Nanobody mutants against a bacterial cytochrome c

The target was a bacterial cytochrome c, a member of a family of heme-containing electron carriers.

Target sequence: MDRGVIIYEDFCMNCHLVDGEGVENVIPPLALSDFLMKNREESLKVVKFGQSGKIVVNGKTYNGTMTAMGLTGQEIADVMNYITNSFGNSNAIKFTEQEVLKIEK

Starting nanobody sequence: QLQLVESGGGLVQAGGSLRLSCTASGRSHLMGWFRQGPGKEREFVALIQVIGGRTYYADSVKGRFTISRDNAKNTLYLQMNSLKSEDTAVYYCAAIARDRETVKTAYYWGKGTRVTVSS

Co-folded model of the target and the binder:
Amino acid sequence: MDRGVIIYEDFCMNCHLVDGEGVENVIPPLALSDFLMKNREESLKVVKFGQSGKIVVNGKTYNGTMTAMGLTGQEIADVMNYITNSFGNSNAIKFTEQEVLKIEK
Amino acid sequence: QLQLVESGGGLVQAGGSLRLSCTASGRSHLMGWFRQGPGKEREFVALIQVIGGRTYYADSVKGRFTISRDNAKNTLYLQMNSLKSEDTAVYYCAAIARDRETVKTAYYWGKGTRVTVSS
């Protein structure tokens, strides 16, 4: 079992749910998410620092707050690699701890 | 098999308040309230993350309704203030959990409690 799966289950699944589907109009999906797959740096910022305010995911507006989880740089890389290669997503460019550590607010 | 029992609905004058309760038989990831008005589809009202306590509200109720939960009693509440005629609906308690057999996300619903707001 990958570290990314364990991190997803512990920190993310309570809101984004088993298959990354979210809650329609409330919690954005990770499954087939245009935001996630087209916005690599911004997606890292969301996980590292949290996010508040409006975002558009698959043509729908979400206006909520996601609190930063306190994950280490390696844990963020691990869960991002899981998420971007799960739920119908496919990502050939691995996230690394060094990339995460470079991300600033 | 998660069971939900709502209570607290009734008739109230516009501007008034009601508090809905929902007791759950088991644990879930998220709990919340949805409502269905006459001739309308069921719509989201409020949602709370069971462990983290994070809350979400529909724009139409934000500032007027408060969702909360008592972990010891496994009971969900919706405090509804400044009620309007548009709030008239059957209110359903919902829980969102991983189904034991399919291991997929499932929505569990109560029978609903009727709220009528008179002008």

The site lay mainly in target loops, where hydrophobic L17, V18, V23, V26 and I27 sat alongside N14, C15, T65 and the acidic D19 and E21. Numbering is sequential along each chain and follows no antibody scheme. All structures and outcomes here were computed, not measured. Each mutant was made from and compared with the best design so far, called the parent.

1. Following Q49F and R54T, predicted affinity fell sharply relative to the parent. Binder Q49 had rested against target C15, and R54 had hydrogen-bonded to the backbone of target T65. The mutant could not be placed reliably, so its contacts were unknown and neither mutation could be singled out. Both were dropped.

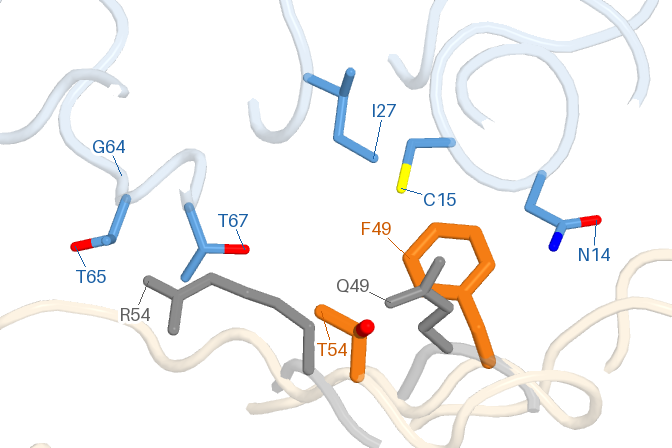
Q49F and R54T near target C15 and T65, with old side chains in gray, new ones in orange and target residues in blue. Only one of the repeated predictions is pictured each time, with dashes for its possible hydrogen bonds; a bond that most other predictions lack is treated as absent in the text.

2. R98G and Y107L were examined together, and they greatly diminished predicted binding. Binder R98 had lain against target V18, while Y107 had only grazed target V23. No dependable pose emerged. Glycine may have both removed a contact and loosened the binder loop, but the mutations were not tested separately.

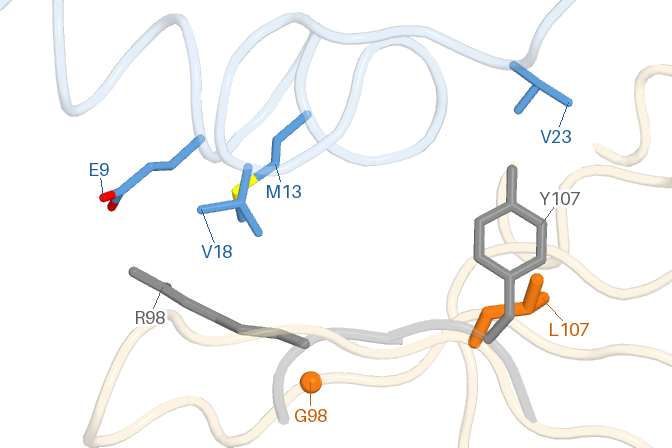
R98G and Y107L laid onto the parent's pose, near target M13, V18 and V23.

3. The binder with Q49A was a stronger predicted hit than the parent. Alanine kept little of the contact with target C15, but binder L30, L47 and I51 gained contacts with target L17, V26 and N14, respectively. The smaller side chain probably let the surrounding surfaces settle closer. This mutant became the parent.

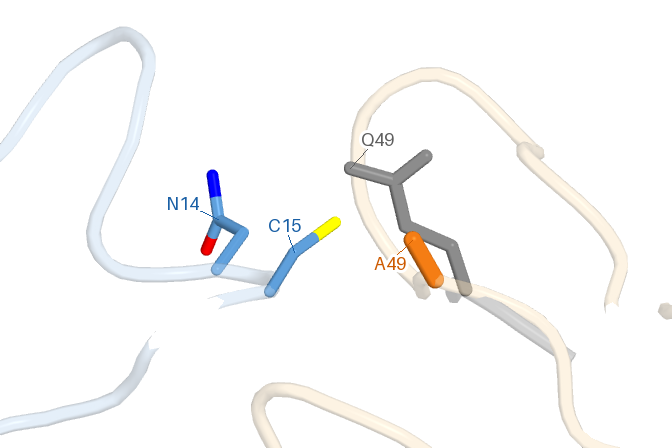
Q49A beside target N14 and C15.

4. The bottom line on H29L with T105A was poorer predicted binding. The binder lost hydrogen bonds from H29 to target N14 and from T105 to target E21. Both replacements only brushed the target, and binder L30 lost contact with target L17. Either mutation could have been responsible, and neither was kept.

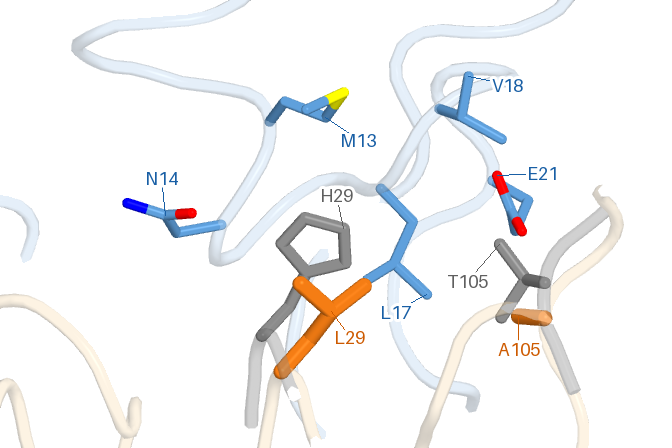
H29L and T105A with target N14, L17 and E21.

5. Modelled affinity decreased after K104D. Binder K104 had formed a salt bridge with target D19, and aspartate put a negative charge beside that same carboxylate. Exchanging attraction for repulsion was the likely cause, although binder L30 also lost its contact with target L17.

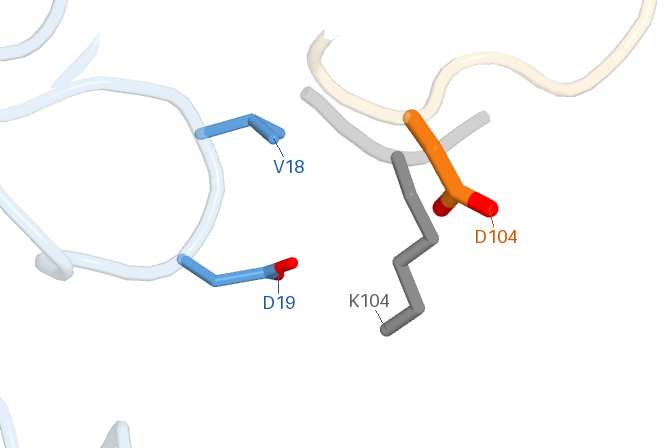
K104D beside target V18 and D19.

6. H29F was examined next, and it enhanced predicted binding. Histidine had contacted target N14 and L17, with a hydrogen bond to N14. Phenylalanine gave up that bond but also reached target M13 and V18, suggesting that broader nonpolar coverage was worth more here. Binder T105 gained contact with target L17, while I51 drew away from target N14. H29F was carried forward.

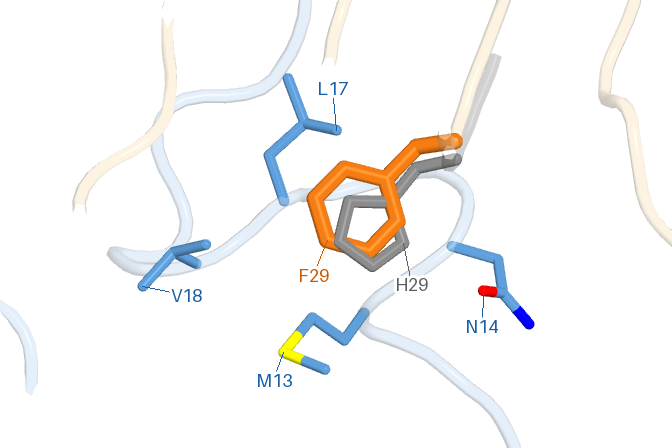
H29F among target M13, N14, L17 and V18.

7. The I51E mutant was predicted to be comparable to the parent. Glutamate made fuller contact with target N14, which isoleucine had only skimmed. The cost of taking a charged group partly out of water may have offset that gain. The parent kept I51.

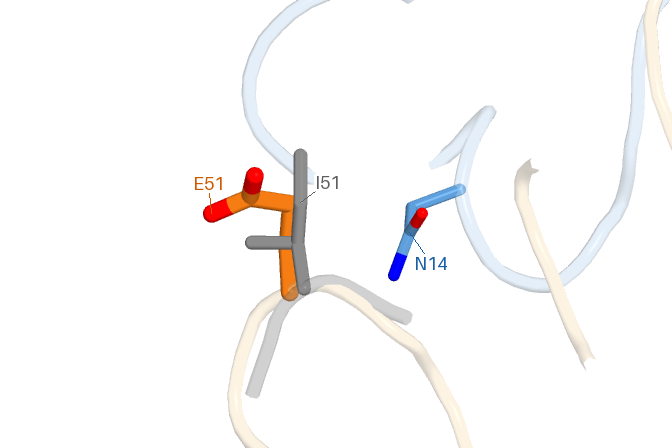
I51E next to target N14.

8. For L30K with V103M, the result was much poorer predicted binding. Binder L30 had sat against target I27, whereas V103 had hardly reached target V18. The mutant had no reliable placement. A charge in a hydrophobic contact was a plausible cause, though V103M could not be excluded.

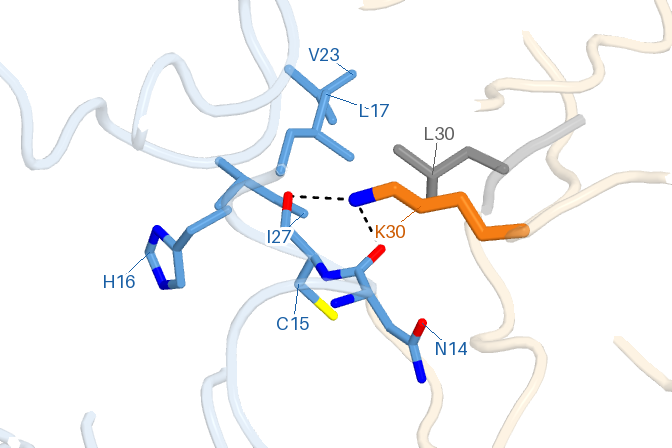
L30K with target C15, L17, V23 and I27.

9. With G52L and R54T, computed affinity increased over the parent. Binder G52 had made no consistent contact, but leucine reached target M69, a suitable nonpolar partner. Threonine at binder position 54 lost the hydrogen bond to the target T65 backbone, while binder K104 fitted more closely against target D19. The new hydrophobic contact may have outweighed the lost bond, but neither mutation was tested alone. Both entered the parent.

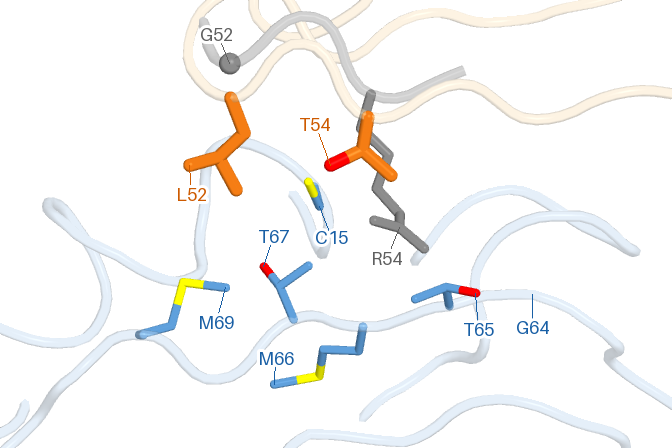
G52L and R54T near target T65 and M69.

10. When R98K was examined, predicted binding was essentially unaffected. Arginine had contacted target M13 and V18, and lysine retained only V18. A long, positively charged side chain reaching V18 seemed sufficient, with the M13 contact adding little. R98 stayed.

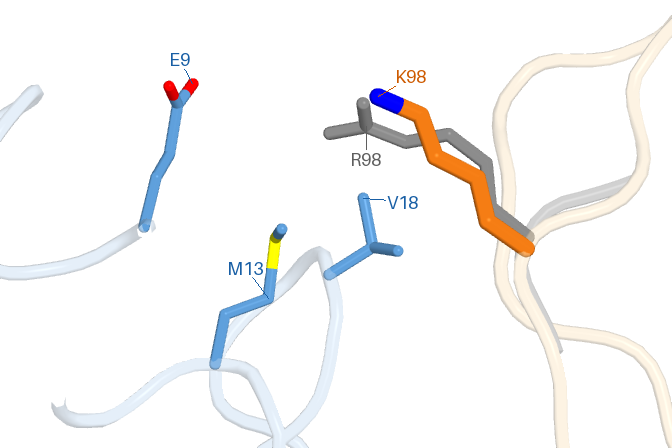
R98K with target E9, M13 and V18.

11. The binder carrying L30F and L52D was a weaker predicted hit than the parent. F30 kept target I27 and added C15, L17 and V23, while D52 lost target M69. Binder L47 shifted from target V23 to V26, and binder I51 and I96 gained contacts. Losing the hydrophobic partner for M69 may have outweighed these additions, or the larger ring may have disturbed the fit.

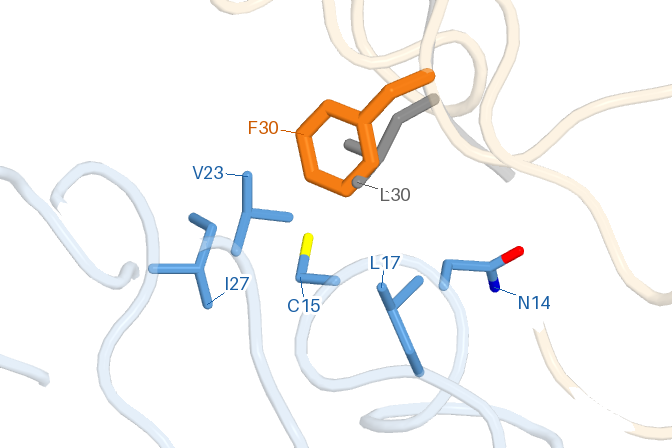
L30F among target C15, L17, V23 and I27.

12. The net result of F29S with T105N was far poorer predicted binding. Serine retained target N14 but lost M13, L17 and V18. Asparagine still hydrogen-bonded to target E21, but no longer to the V18 backbone, and binder K104 sat less closely against target D19. Both mutations thinned contact with the same target loop, and this mutant alone could not apportion the loss.

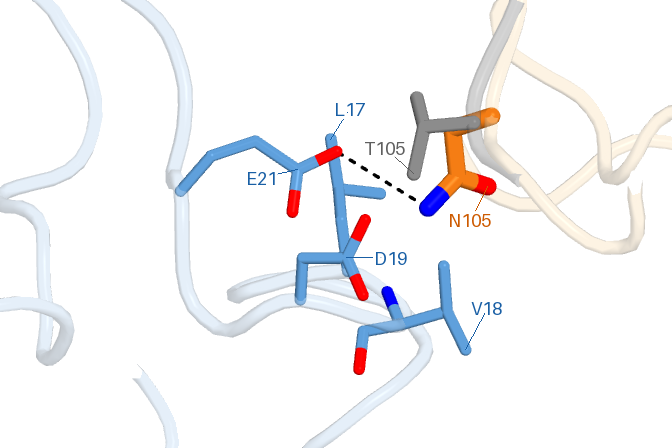
T105N beside target L17, V18, D19 and E21.

13. Predicted affinity dropped steeply following L47Y and T54N. Tyrosine kept the contact with target V23 and added V26, while asparagine formed a hydrogen bond to the backbone of target T65. These apparent gains did not explain the outcome. The parent was retained.

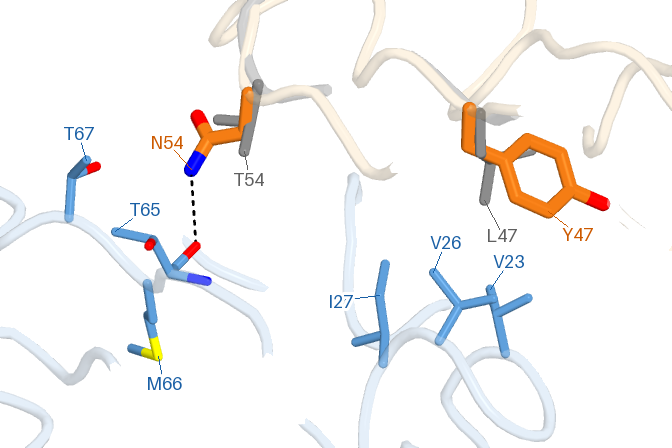
L47Y and T54N with target V23, V26 and T65.

14. L30Q was tested alone, and it severely diminished modelled binding. Leucine had contacted target I27, and the glutamine mutant could not be positioned with confidence. Since the two side chains are of similar size, polarity was the likely problem, consistent with the mutant containing L30K.

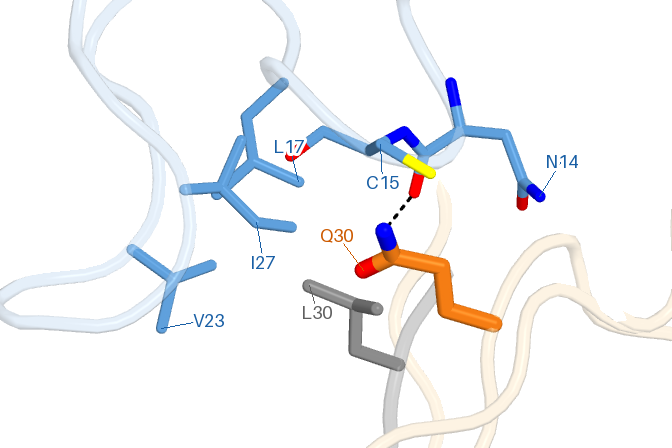
L30Q near target L17, V23 and I27.

15. The T105V mutant was a far weaker predicted hit than the parent. Valine still touched target L17 and V18 but lost the hydrogen bonds to E21 and the V18 backbone. Binder K104 also lost its close packing with target D19. Valine has nearly the shape of threonine, so the comparison pointed to the missing hydroxyl.

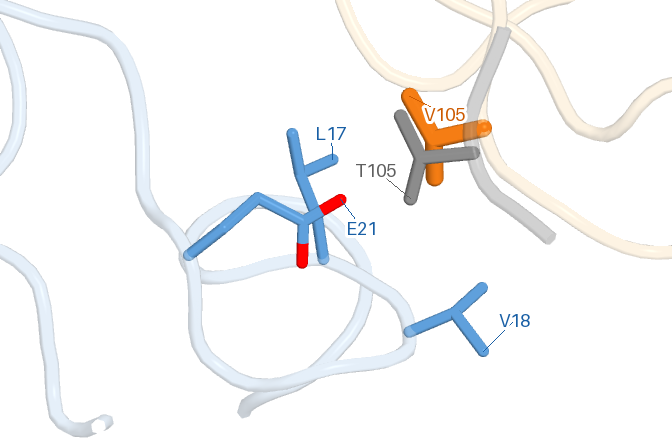
T105V with target L17, V18 and E21.

16. The bottom line on T105R was much poorer computed binding. Threonine had fitted against target L17 and hydrogen-bonded to V18 and E21, whereas the mutant gave no trustworthy pose. Although arginine could in principle pair with E21, it was probably too long for this spot.

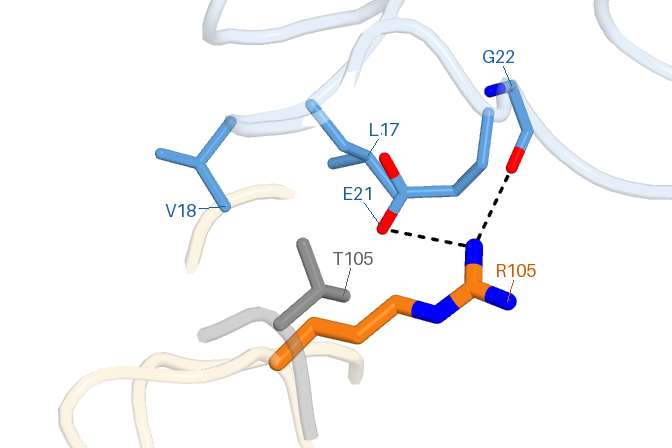
T105R near target L17, V18, E21 and G22.

17. After A49L, expected affinity decreased greatly. Leucine regained contact with target C15, but binder L30, L47 and L52 lost target I27, V23 and M69, respectively, with L47 moving to V26. Bulk here appeared to push neighbouring contacts apart, in keeping with the results for Q49A and the mutant containing Q49F.

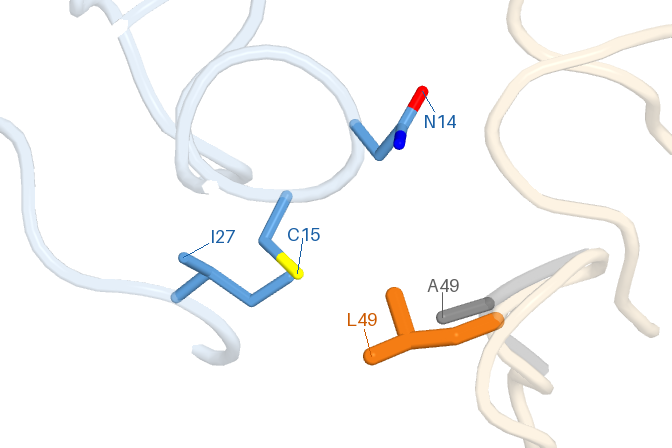
A49L beside target N14, C15 and I27.

18. F29S was examined by itself, and it diminished predicted binding. Serine contacted only target N14, giving up M13, L17 and V18, and binder K104 and T105 lost packing against target D19 and L17, respectively. The decline was smaller than in mutant 12, implying that T105N had added a penalty there.

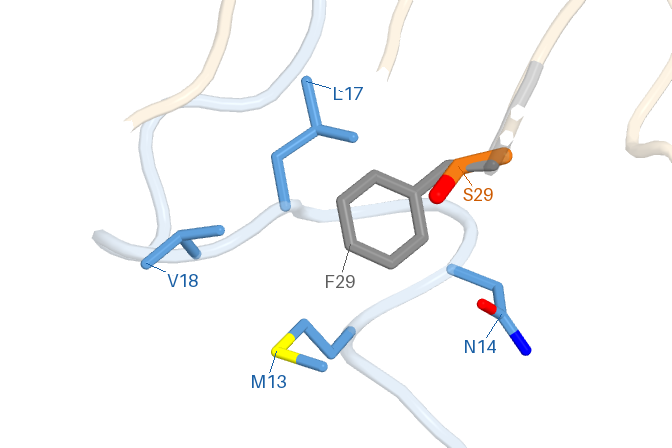
F29S with target M13, N14, L17 and V18.

The best design overall was mutant 9, which carried H29F, Q49A, G52L and R54T. Its predicted binding ranked far above that of the starting nanobody, and its interface was modelled with confidence.

Final sequence: QLQLVESGGGLVQAGGSLRLSCTASGRSFLMGWFRQGPGKEREFVALIAVILGTTYYADSVKGRFTISRDNAKNTLYLQMNSLKSEDTAVYYCAAIARDRETVKTAYYWGKGTRVTVSS

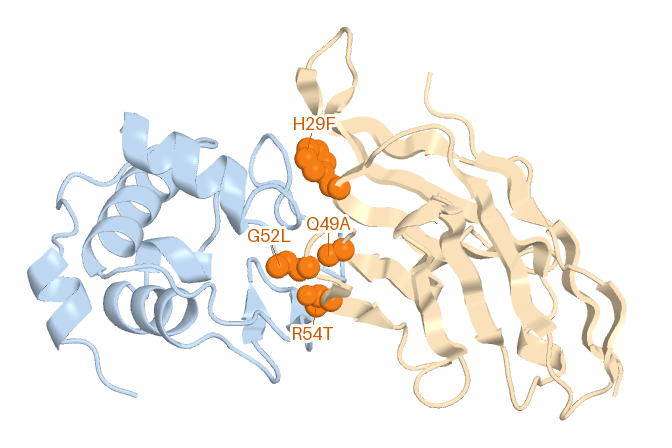
The whole final complex, with the target in pale blue, the binder in pale orange and side chains differing from the start as orange spheres.

The predictions favored a largely hydrophobic binder surface with a few precisely placed polar groups. On the binder, position 29 did best with an aromatic ring spanning target M13, N14, L17 and V18, position 30 with leucine against target I27, and position 49 with a small side chain. Leucine at binder position 52, introduced together with T54, extended the interface to target M69. The favored polar anchors were the binder T105 hydroxyl, at a residue bonded to target E21 and the V18 backbone, and the positive charge of binder K104 opposite target D19.

Binder F44, L47, Y56 and I96 covered the target's L17, V23, V26 and I27 between them, though none was mutated alone. Binder position 98 accepted arginine or lysine, and position 51 tolerated glutamate. The predictions argued against bulk at binder position 49, a polar side chain at 30, a small one at 29, an acid at 104 and every replacement tried at 105. Added contacts did not by themselves mean better predicted binding, particularly when they displaced existing ones.